Q: The target is an arrestin-like N-terminal domain-containing protein from Planctomycetota: MIRLIGLQPTYMPGDSLEFEYRVANVDRGSIVAVECSVCWITEGKGTEDLGVHFFQRLAGDSLAAIDWSIAQKISCPLPVSPLSYEGQLLKISWCVRARFFLNDGTELMAQQPFYLGTVTREI

The starting nanobody, numbered sequentially along its chain, is: QVQLVESGGGLVQAEGSLRLSCLVSGDIGGFYYLGWYRQAPGKQREFVARIFNDDDTYYADSVRGRFTISKDNSKKTLYLQMGSLQPEDTAVYYCRLLGFFDYWGQGTQVTVSS

Folding the sequences together gives this model.
Amino acid sequence: MIRLIGLQPTYMPGDSLEFEYRVANVDRGSIVAVECSVCWITEGKGTEDLGVHFFQRLAGDSLAAIDWSIAQKISCPLPVSPLSYEGQLLKISWCVRARFFLNDGTELMAQQPFYLGTVTREI
Amino acid sequence: QVQLVESGGGLVQAEGSLRLSCLVSGDIGGFYYLGWYRQAPGKQREFVARIFNDDDTYYADSVRGRFTISKDNSKKTLYLQMGSLQPEDTAVYYCRLLGFFDYWGQGTQVTVSS
């Protein structure tokens, strides 16, 4: 239903992250809000943490102006930190997420992970 | 880490009222939204109400005008005020926190007798 297009598997710090998203088989009138985010999470011993690097929410008039027959484009600069990391006790993971809220209370979501910077290949 | 605990369910006569509460515990980073869902026996879980961070609210058509969702950020509590209850409102009611991660409570039973 939601398709993320143009994402690379790996980026370097300071790169411009550019991608498109589109939706199919959804009644345009049923969409009440759309969110797009670029986030990182930590996992491991202790607390999980979430960083929101980019966030866009479309609702109301800005949502009504969208032509869903074409892909929607997002561009944002990536930071120098935190870098992706895959260790024994700590993992830092980046992803892009697009989420559509429908008037029947359901959500559609697509998520695509990516690596920022150098990633340890072996654990 | 995040836990949701519902309370306030019970048995009530038709046309009666109940107020459900959901205590949210744990550290929630980033953006998130709170909502109520319900599941009657033999049915799929269905949406009841949602409140966004800016306090904008949205309701299922079946409960609009009868139910009110609200929250108290200082008490970390989500509420559902249910009025004009009918037997078809009988269900297990679930609190949901939808952020980067999706969290559900264990549910509280609401039974409306005729």

A: All structures and effects on binding here are computed predictions, untested by experiment.

Q: After the first step, G29S/R50E, does the binder attach better than before?

A: No, it is predicted to attach far less well. In the starting design, binder Gly29 in CDR1 only grazes target Leu50, while Arg50 in CDR2 hydrogen-bonds to the backbone of target Gly105. The variant has no reliable placement. Glutamate cannot donate that hydrogen bond, a plausible cause, though the two substitutions are not separated.

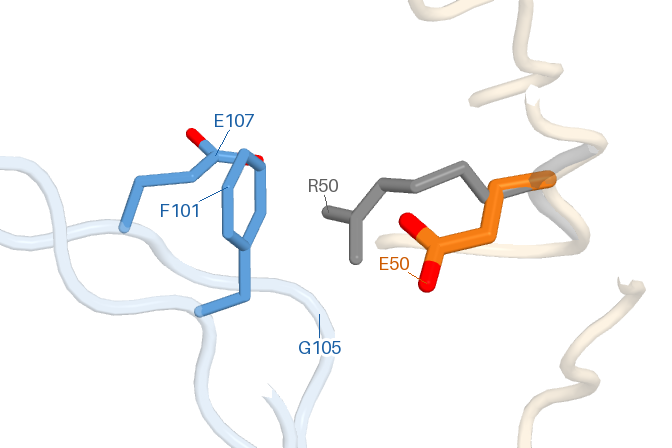
R50E, overlaid on the earlier pose, with the old side chain gray, the new one orange and target Phe101, Gly105 and Glu107 blue. The close-ups each come from a single predicted structure, whose polar contacts are dashed; only those that persist from model to model count as bonds in the text.

Q: Does F31Y/D56E strengthen the binder's hold?

A: No, modelled binding gets much weaker. Binder Phe31 in CDR1 rests against target Ser37, Cys39, Val52 and Phe55, while Asp56 in CDR2 has no consistent partner. The changes add only a hydroxyl and a methylene, but the resulting complex is too uncertain for contacts to explain the drop.

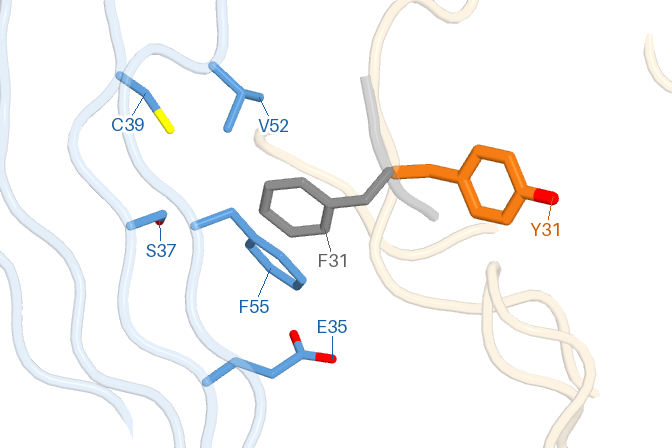
F31Y beside target Ser37, Cys39, Val52 and Phe55.

Q: Does F52I sacrifice binding strength?

A: Yes, a great deal of predicted strength is lost. Binder Phe52 in CDR2 lies against target Arg57 and Phe101, and with isoleucine no convincing binding arrangement emerges. A flat ring probably suits these guanidinium and aromatic neighbours better than a branched aliphatic group does.

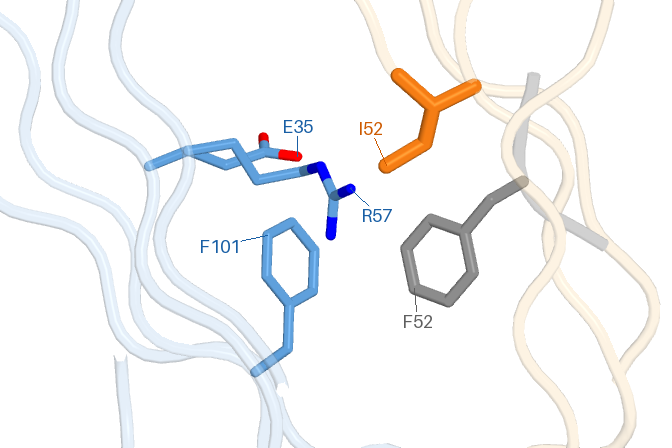
F52I beside target Glu35, Arg57 and Phe101.

Q: Following G30D/Y58F/F100Y, how does the binder compare with the current lead, still the starting design?

A: It is expected to bind worse. In CDR1, Asp30 loses glycine's faint touch on target Val52, while in CDR2, Phe58 gains contact with target Val32 and Asn103. In CDR3, Tyr100 keeps phenylalanine's contacts with target Ile41, Leu50, Cys95 and Arg97 but loses Cys39. Binder Phe31 also leaves target Ser37. A hydroxyl may fit poorly in the largely nonpolar patch around binder position 100, but that substitution is not isolated.

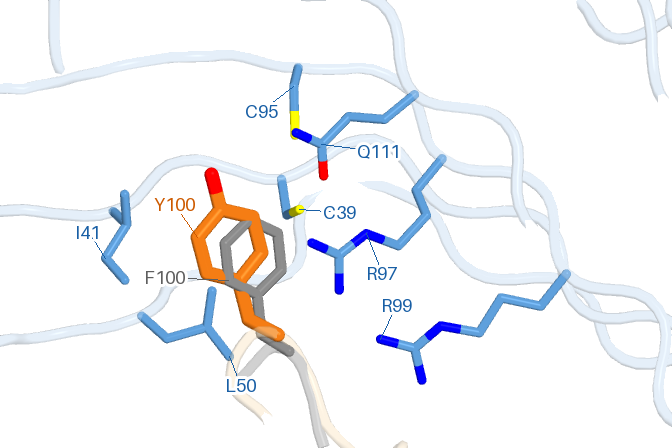
F100Y among target Cys39, Ile41, Leu50, Cys95 and Arg97.

Q: Give a verdict on G30R/F52L/F101M: tighter, looser or the same?

A: Far looser, by prediction. The substitutions put a large cation where binder Gly30 brushes target Val52, remove the Phe52 ring, and replace the CDR3 ring that meets target Ile41. The new contacts cannot be assigned reliably. Losing the ring at binder position 52 echoes F52I, although any of the three could contribute.

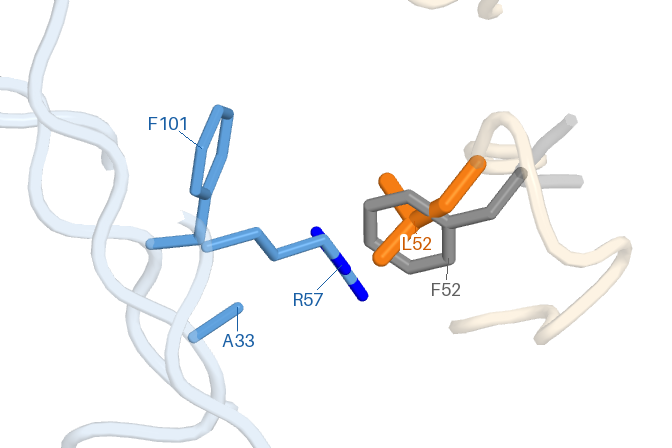
F52L beside target Ala33, Arg57 and Phe101.

Q: What is the effect of F31Y/D56E/G99N on binding?

A: Positive, in the prediction, and this becomes the current lead. Binder Tyr31 retains target Val52 and Phe55 but gives up Ser37 and Cys39. The longer Glu56 reaches a salt bridge with target Arg57, and Asn99 in CDR3 keeps glycine's backbone hydrogen bond to target Arg99. Since F31Y/D56E alone fares badly, G99N makes the difference in this background. Asparagine may restrict a flexible loop, as its own contact is unchanged.

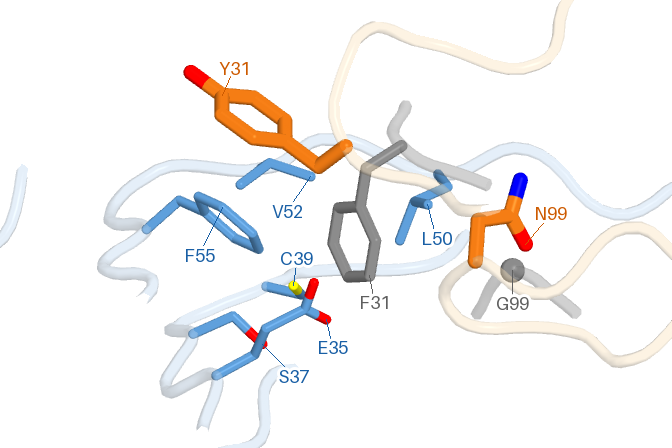
F31Y/G99N with target Ser37, Cys39, Leu50, Val52 and Phe55.

Q: Does that lead attach better after F52Y/Y58E/L98F?

A: No, its computed attachment is far poorer. In the lead, binder Phe52 touches target Ala33, Arg57 and Phe101, Tyr58 leans on target Val32 and hydrogen-bonds to its backbone, and Leu98 in CDR3 sits against target Arg99, Phe101 and Glu107. The variant cannot be placed with confidence. Crowding at binder positions 52 and 98, or losing the ring at 58, could be responsible.

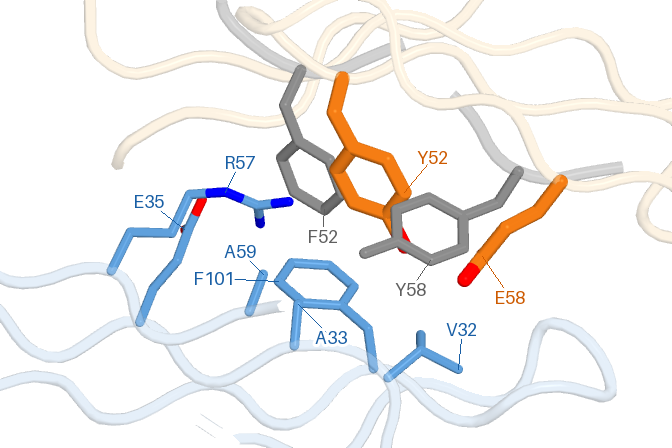
F52Y/Y58E near target Val32, Ala33, Arg57 and Phe101.

Q: Does F101H strengthen the hold on the target?

A: No, predicted binding gets weaker. In the current lead, binder Phe101 rests on target Glu48. Histidine hydrogen-bonds to that glutamate instead, but binder Arg50 loses its salt bridge to target Glu107. In this background, the local gain may not cover the loss elsewhere.

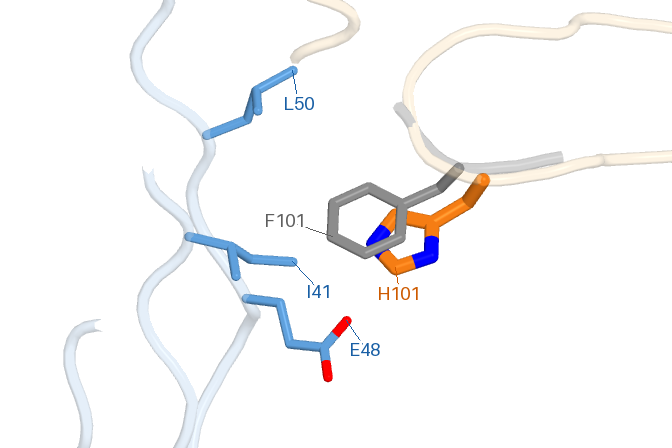
F101H beside target Ile41, Glu48 and Leu50.

Q: Does N53S/Y58H cost any binding strength?

A: No, modelled strength is about preserved, and the lead stays. Binder position 53 in CDR2 has no lasting target contact with either side chain. His58 still lies against target Val32 without tyrosine's hydrogen bond, and binder Phe52 loses target Ala33, suggesting that both lost contacts are dispensable.

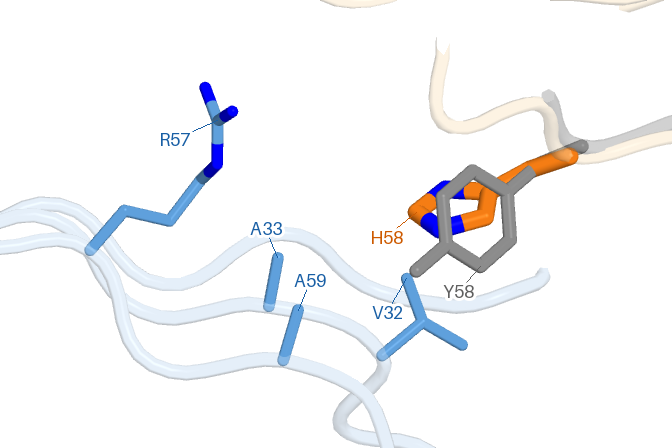
Y58H near target Val32, Ala33, Arg57 and Ala59.

Q: How does D54F/E56D/F101R compare with the current lead?

A: It is predicted to bind worse. In CDR2, Phe54 forfeits aspartate's salt bridge to target Arg57, while Asp56 maintains the one glutamate makes. Binder Arg101 replaces packing against target Glu48 with a salt bridge, but the bridge from binder Arg50 to target Glu107 disappears. The new charge pair may not repay those losses, though no single substitution can be blamed.

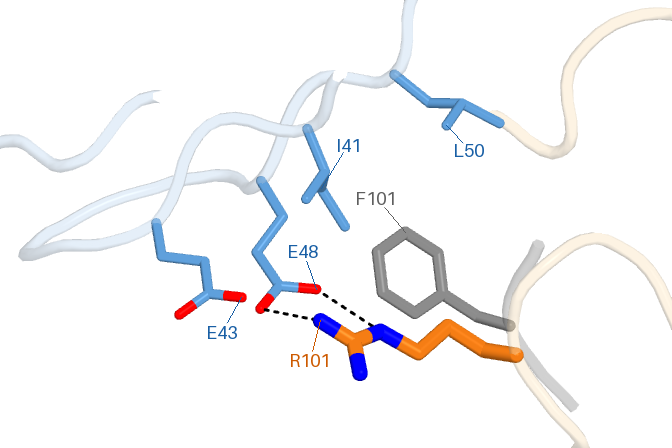
F101R near target Ile41, Glu43, Glu48 and Leu50.

Q: Is binding tighter, looser or the same with Y31L/F52W/Y58F?

A: Much looser, as modelled. Binder Leu31 keeps target Val52 and Phe55, Trp52 keeps phenylalanine's partners and adds a hydrogen bond to target Glu35, and Phe58 touches target Val32 and Asn103 but loses its hydrogen bond. Elsewhere, binder Arg50 and Asn99 lose hydrogen bonds to target Leu102 and Arg99 respectively, and binder Leu98 leaves target Glu107. Together, the substitutions may shift how the binder sits.

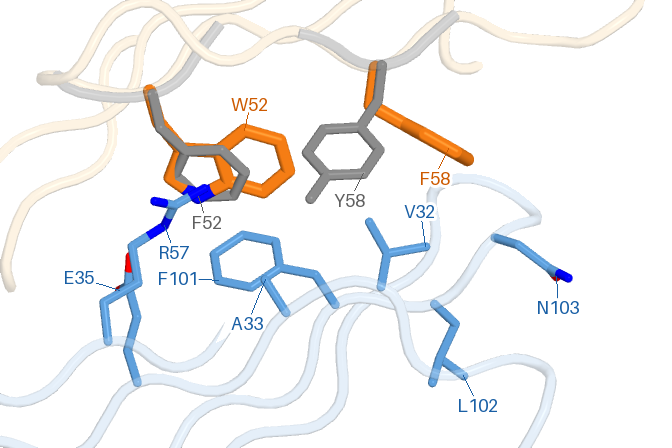
F52W/Y58F among target Val32, Glu35, Arg57, Phe101 and Asn103.

Q: What is the effect of Y58H alone?

A: Neutral, by prediction, so the lead is unchanged. Again binder His58 keeps the packing on target Val32 without the hydrogen bond, and binder Phe52 loses target Ala33. The tyrosine hydroxyl appears to contribute little.

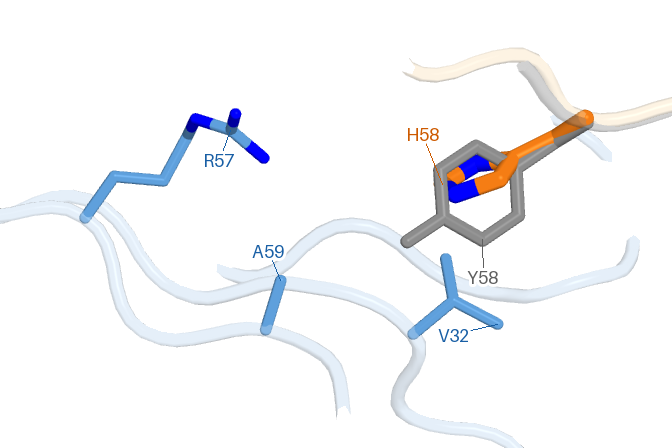
Y58H beside target Val32, Arg57 and Ala59.

Q: Does the binder attach better after F52L/Y58F/N99D?

A: No, it is expected to attach far less well, and no dependable complex emerges. This step removes the ring against target Arg57 and Phe101 and the hydroxyl bonded to target Val32, and adds a charge where the binder's backbone meets target Arg99. It fits a need for phenylalanine at binder position 52 without isolating it.

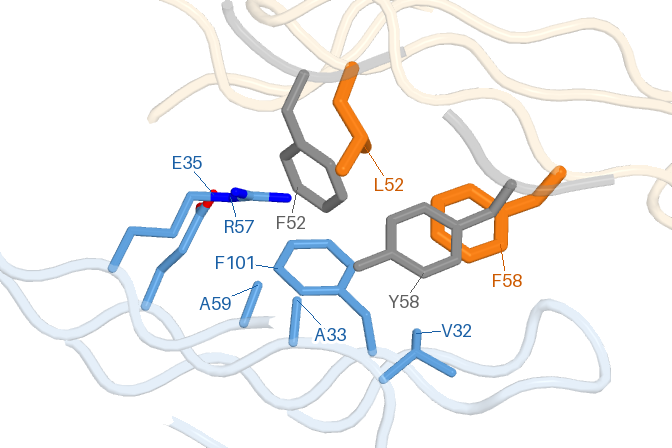
F52L/Y58F near target Val32, Ala33, Arg57 and Phe101.

Q: Does F101N strengthen binding?

A: No, computed binding weakens. Binder Asn101 loses phenylalanine's contact with target Glu48 and finds no stable replacement. Its neighbour Phe100 trades target Ile41 and Cys95 for Ser37 and Val52, so the side chain at 101 may help position that ring.

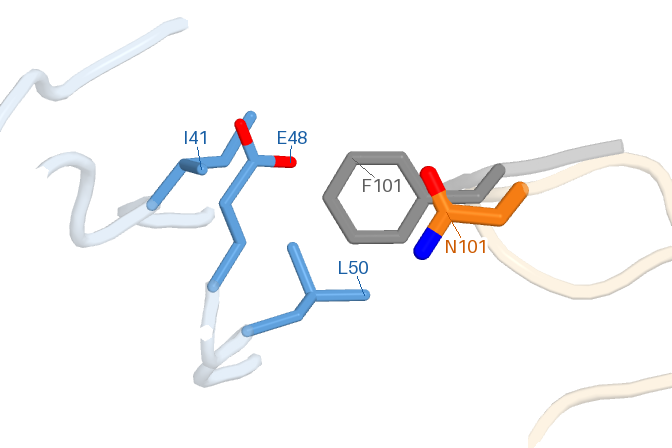
F101N beside target Ile41, Glu48 and Leu50.

Q: Does N53S/F101H sacrifice strength?

A: No, predicted strength improves, making this the current lead. Binder His101 both packs against target Glu48, as phenylalanine does, and hydrogen-bonds to it. Ser53, like asparagine, has no steady partner, and binder Phe52 loses target Ala33. F101H alone is worse, and N53S makes no evident difference alongside Y58H, so the benefit seems to need the pair. The contacts do not reveal how serine helps.

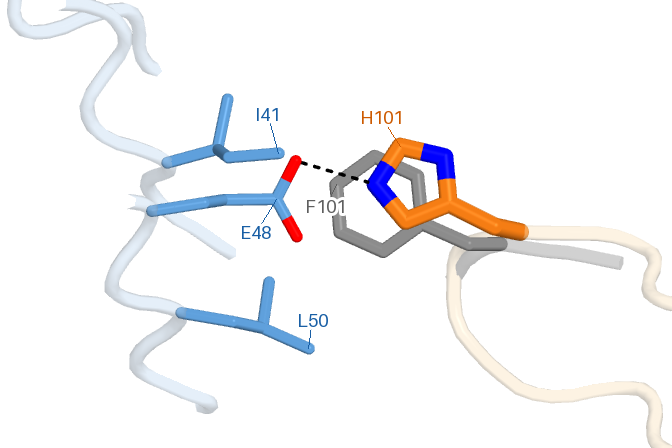
F101H with target Ile41, Glu48 and Leu50.

Q: Following Y33T, how does the binder compare with that lead?

A: It binds better in the prediction and takes over as the current lead. Binder Tyr33 in CDR1 touches target Phe101 and Glu107 and hydrogen-bonds to the latter. Threonine keeps only the Phe101 contact, while binder Phe52 regains target Ala33. The smaller side chain may let its neighbours settle more closely, outweighing the lost bond.

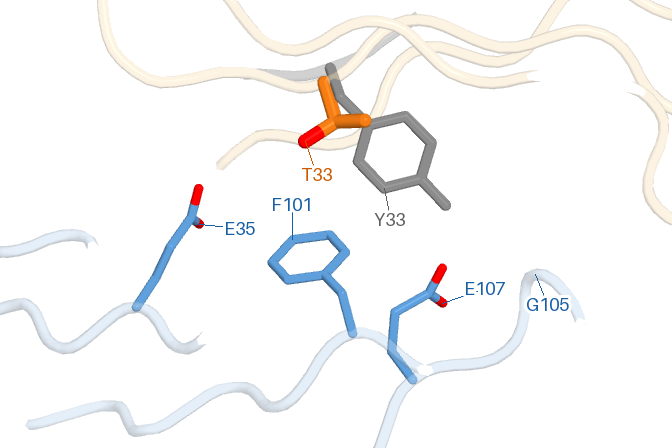
Y33T near target Glu35, Phe101, Gly105 and Glu107.

Q: What is the verdict on D54N: tighter, looser or the same?

A: About the same, as modelled, so it is not carried forward. Binder Asp54 forms a salt bridge with target Arg57, whereas asparagine only skims it. That charge pair apparently adds little, perhaps because water competes for both partners.

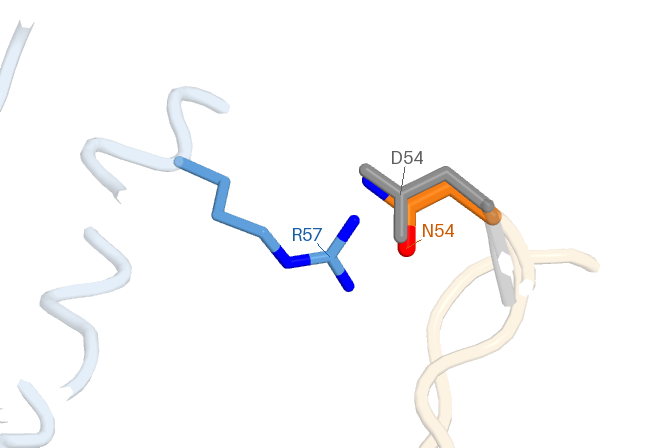
D54N beside target Arg57.

Q: Which design is best overall?

A: The one carrying F31Y/Y33T/N53S/D56E/G99N/F101H. It is predicted to bind far better than the start, with a confidently modelled interface. Its sequence is: QVQLVESGGGLVQAEGSLRLSCLVSGDIGGYYTLGWYRQAPGKQREFVARIFSDDETYYADSVRGRFTISKDNSKKTLYLQMGSLQPEDTAVYYCRLLNFHDYWGQGTQVTVSS

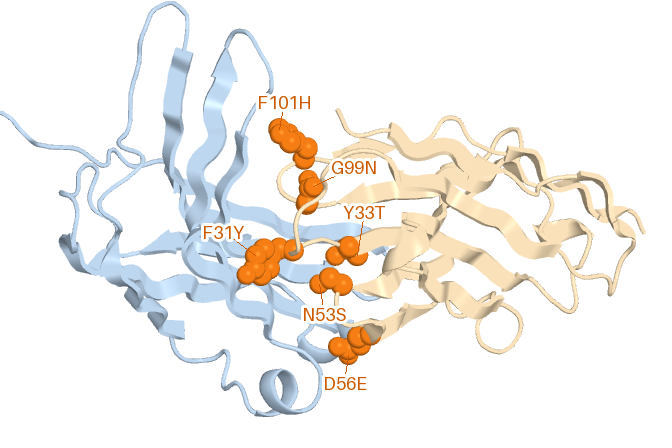
The final complex, with the target pale blue, the binder pale orange and side chains that differ from the start as orange spheres.

Q: What does this target want from a binder?

A: The predictions favor phenylalanine at binder position 52, against target Ala33, Arg57 and Phe101, and at 100, against target Cys39, Ile41, Leu50, Cys95 and Arg97. Small Thr33 and aliphatic Leu98 also meet target Phe101, while binder Tyr31 covers target Val52 and Phe55. Binder Arg50 and Arg96 pair with target Glu107, and framework Tyr37 and Phe47 contact target Gly105, though none of these four is varied alone.

They also favor asparagine over glycine at binder position 99, alongside Tyr31 and Glu56, and histidine at 101 when Ser53 accompanies it, although Glu56 and His101 are not among the final design's steady contacts. Binder position 58 accepts tyrosine or histidine, and 54 aspartate or asparagine.

The predictions argue against replacing binder Phe52, since every variant doing so fares far worse, and against asparagine at 101. Glutamate at binder position 50, tyrosine at 100 and arginine at 101 are suspect, but appear only in combinations. An added hydrogen bond or salt bridge looks like a poor trade when established contacts elsewhere give way.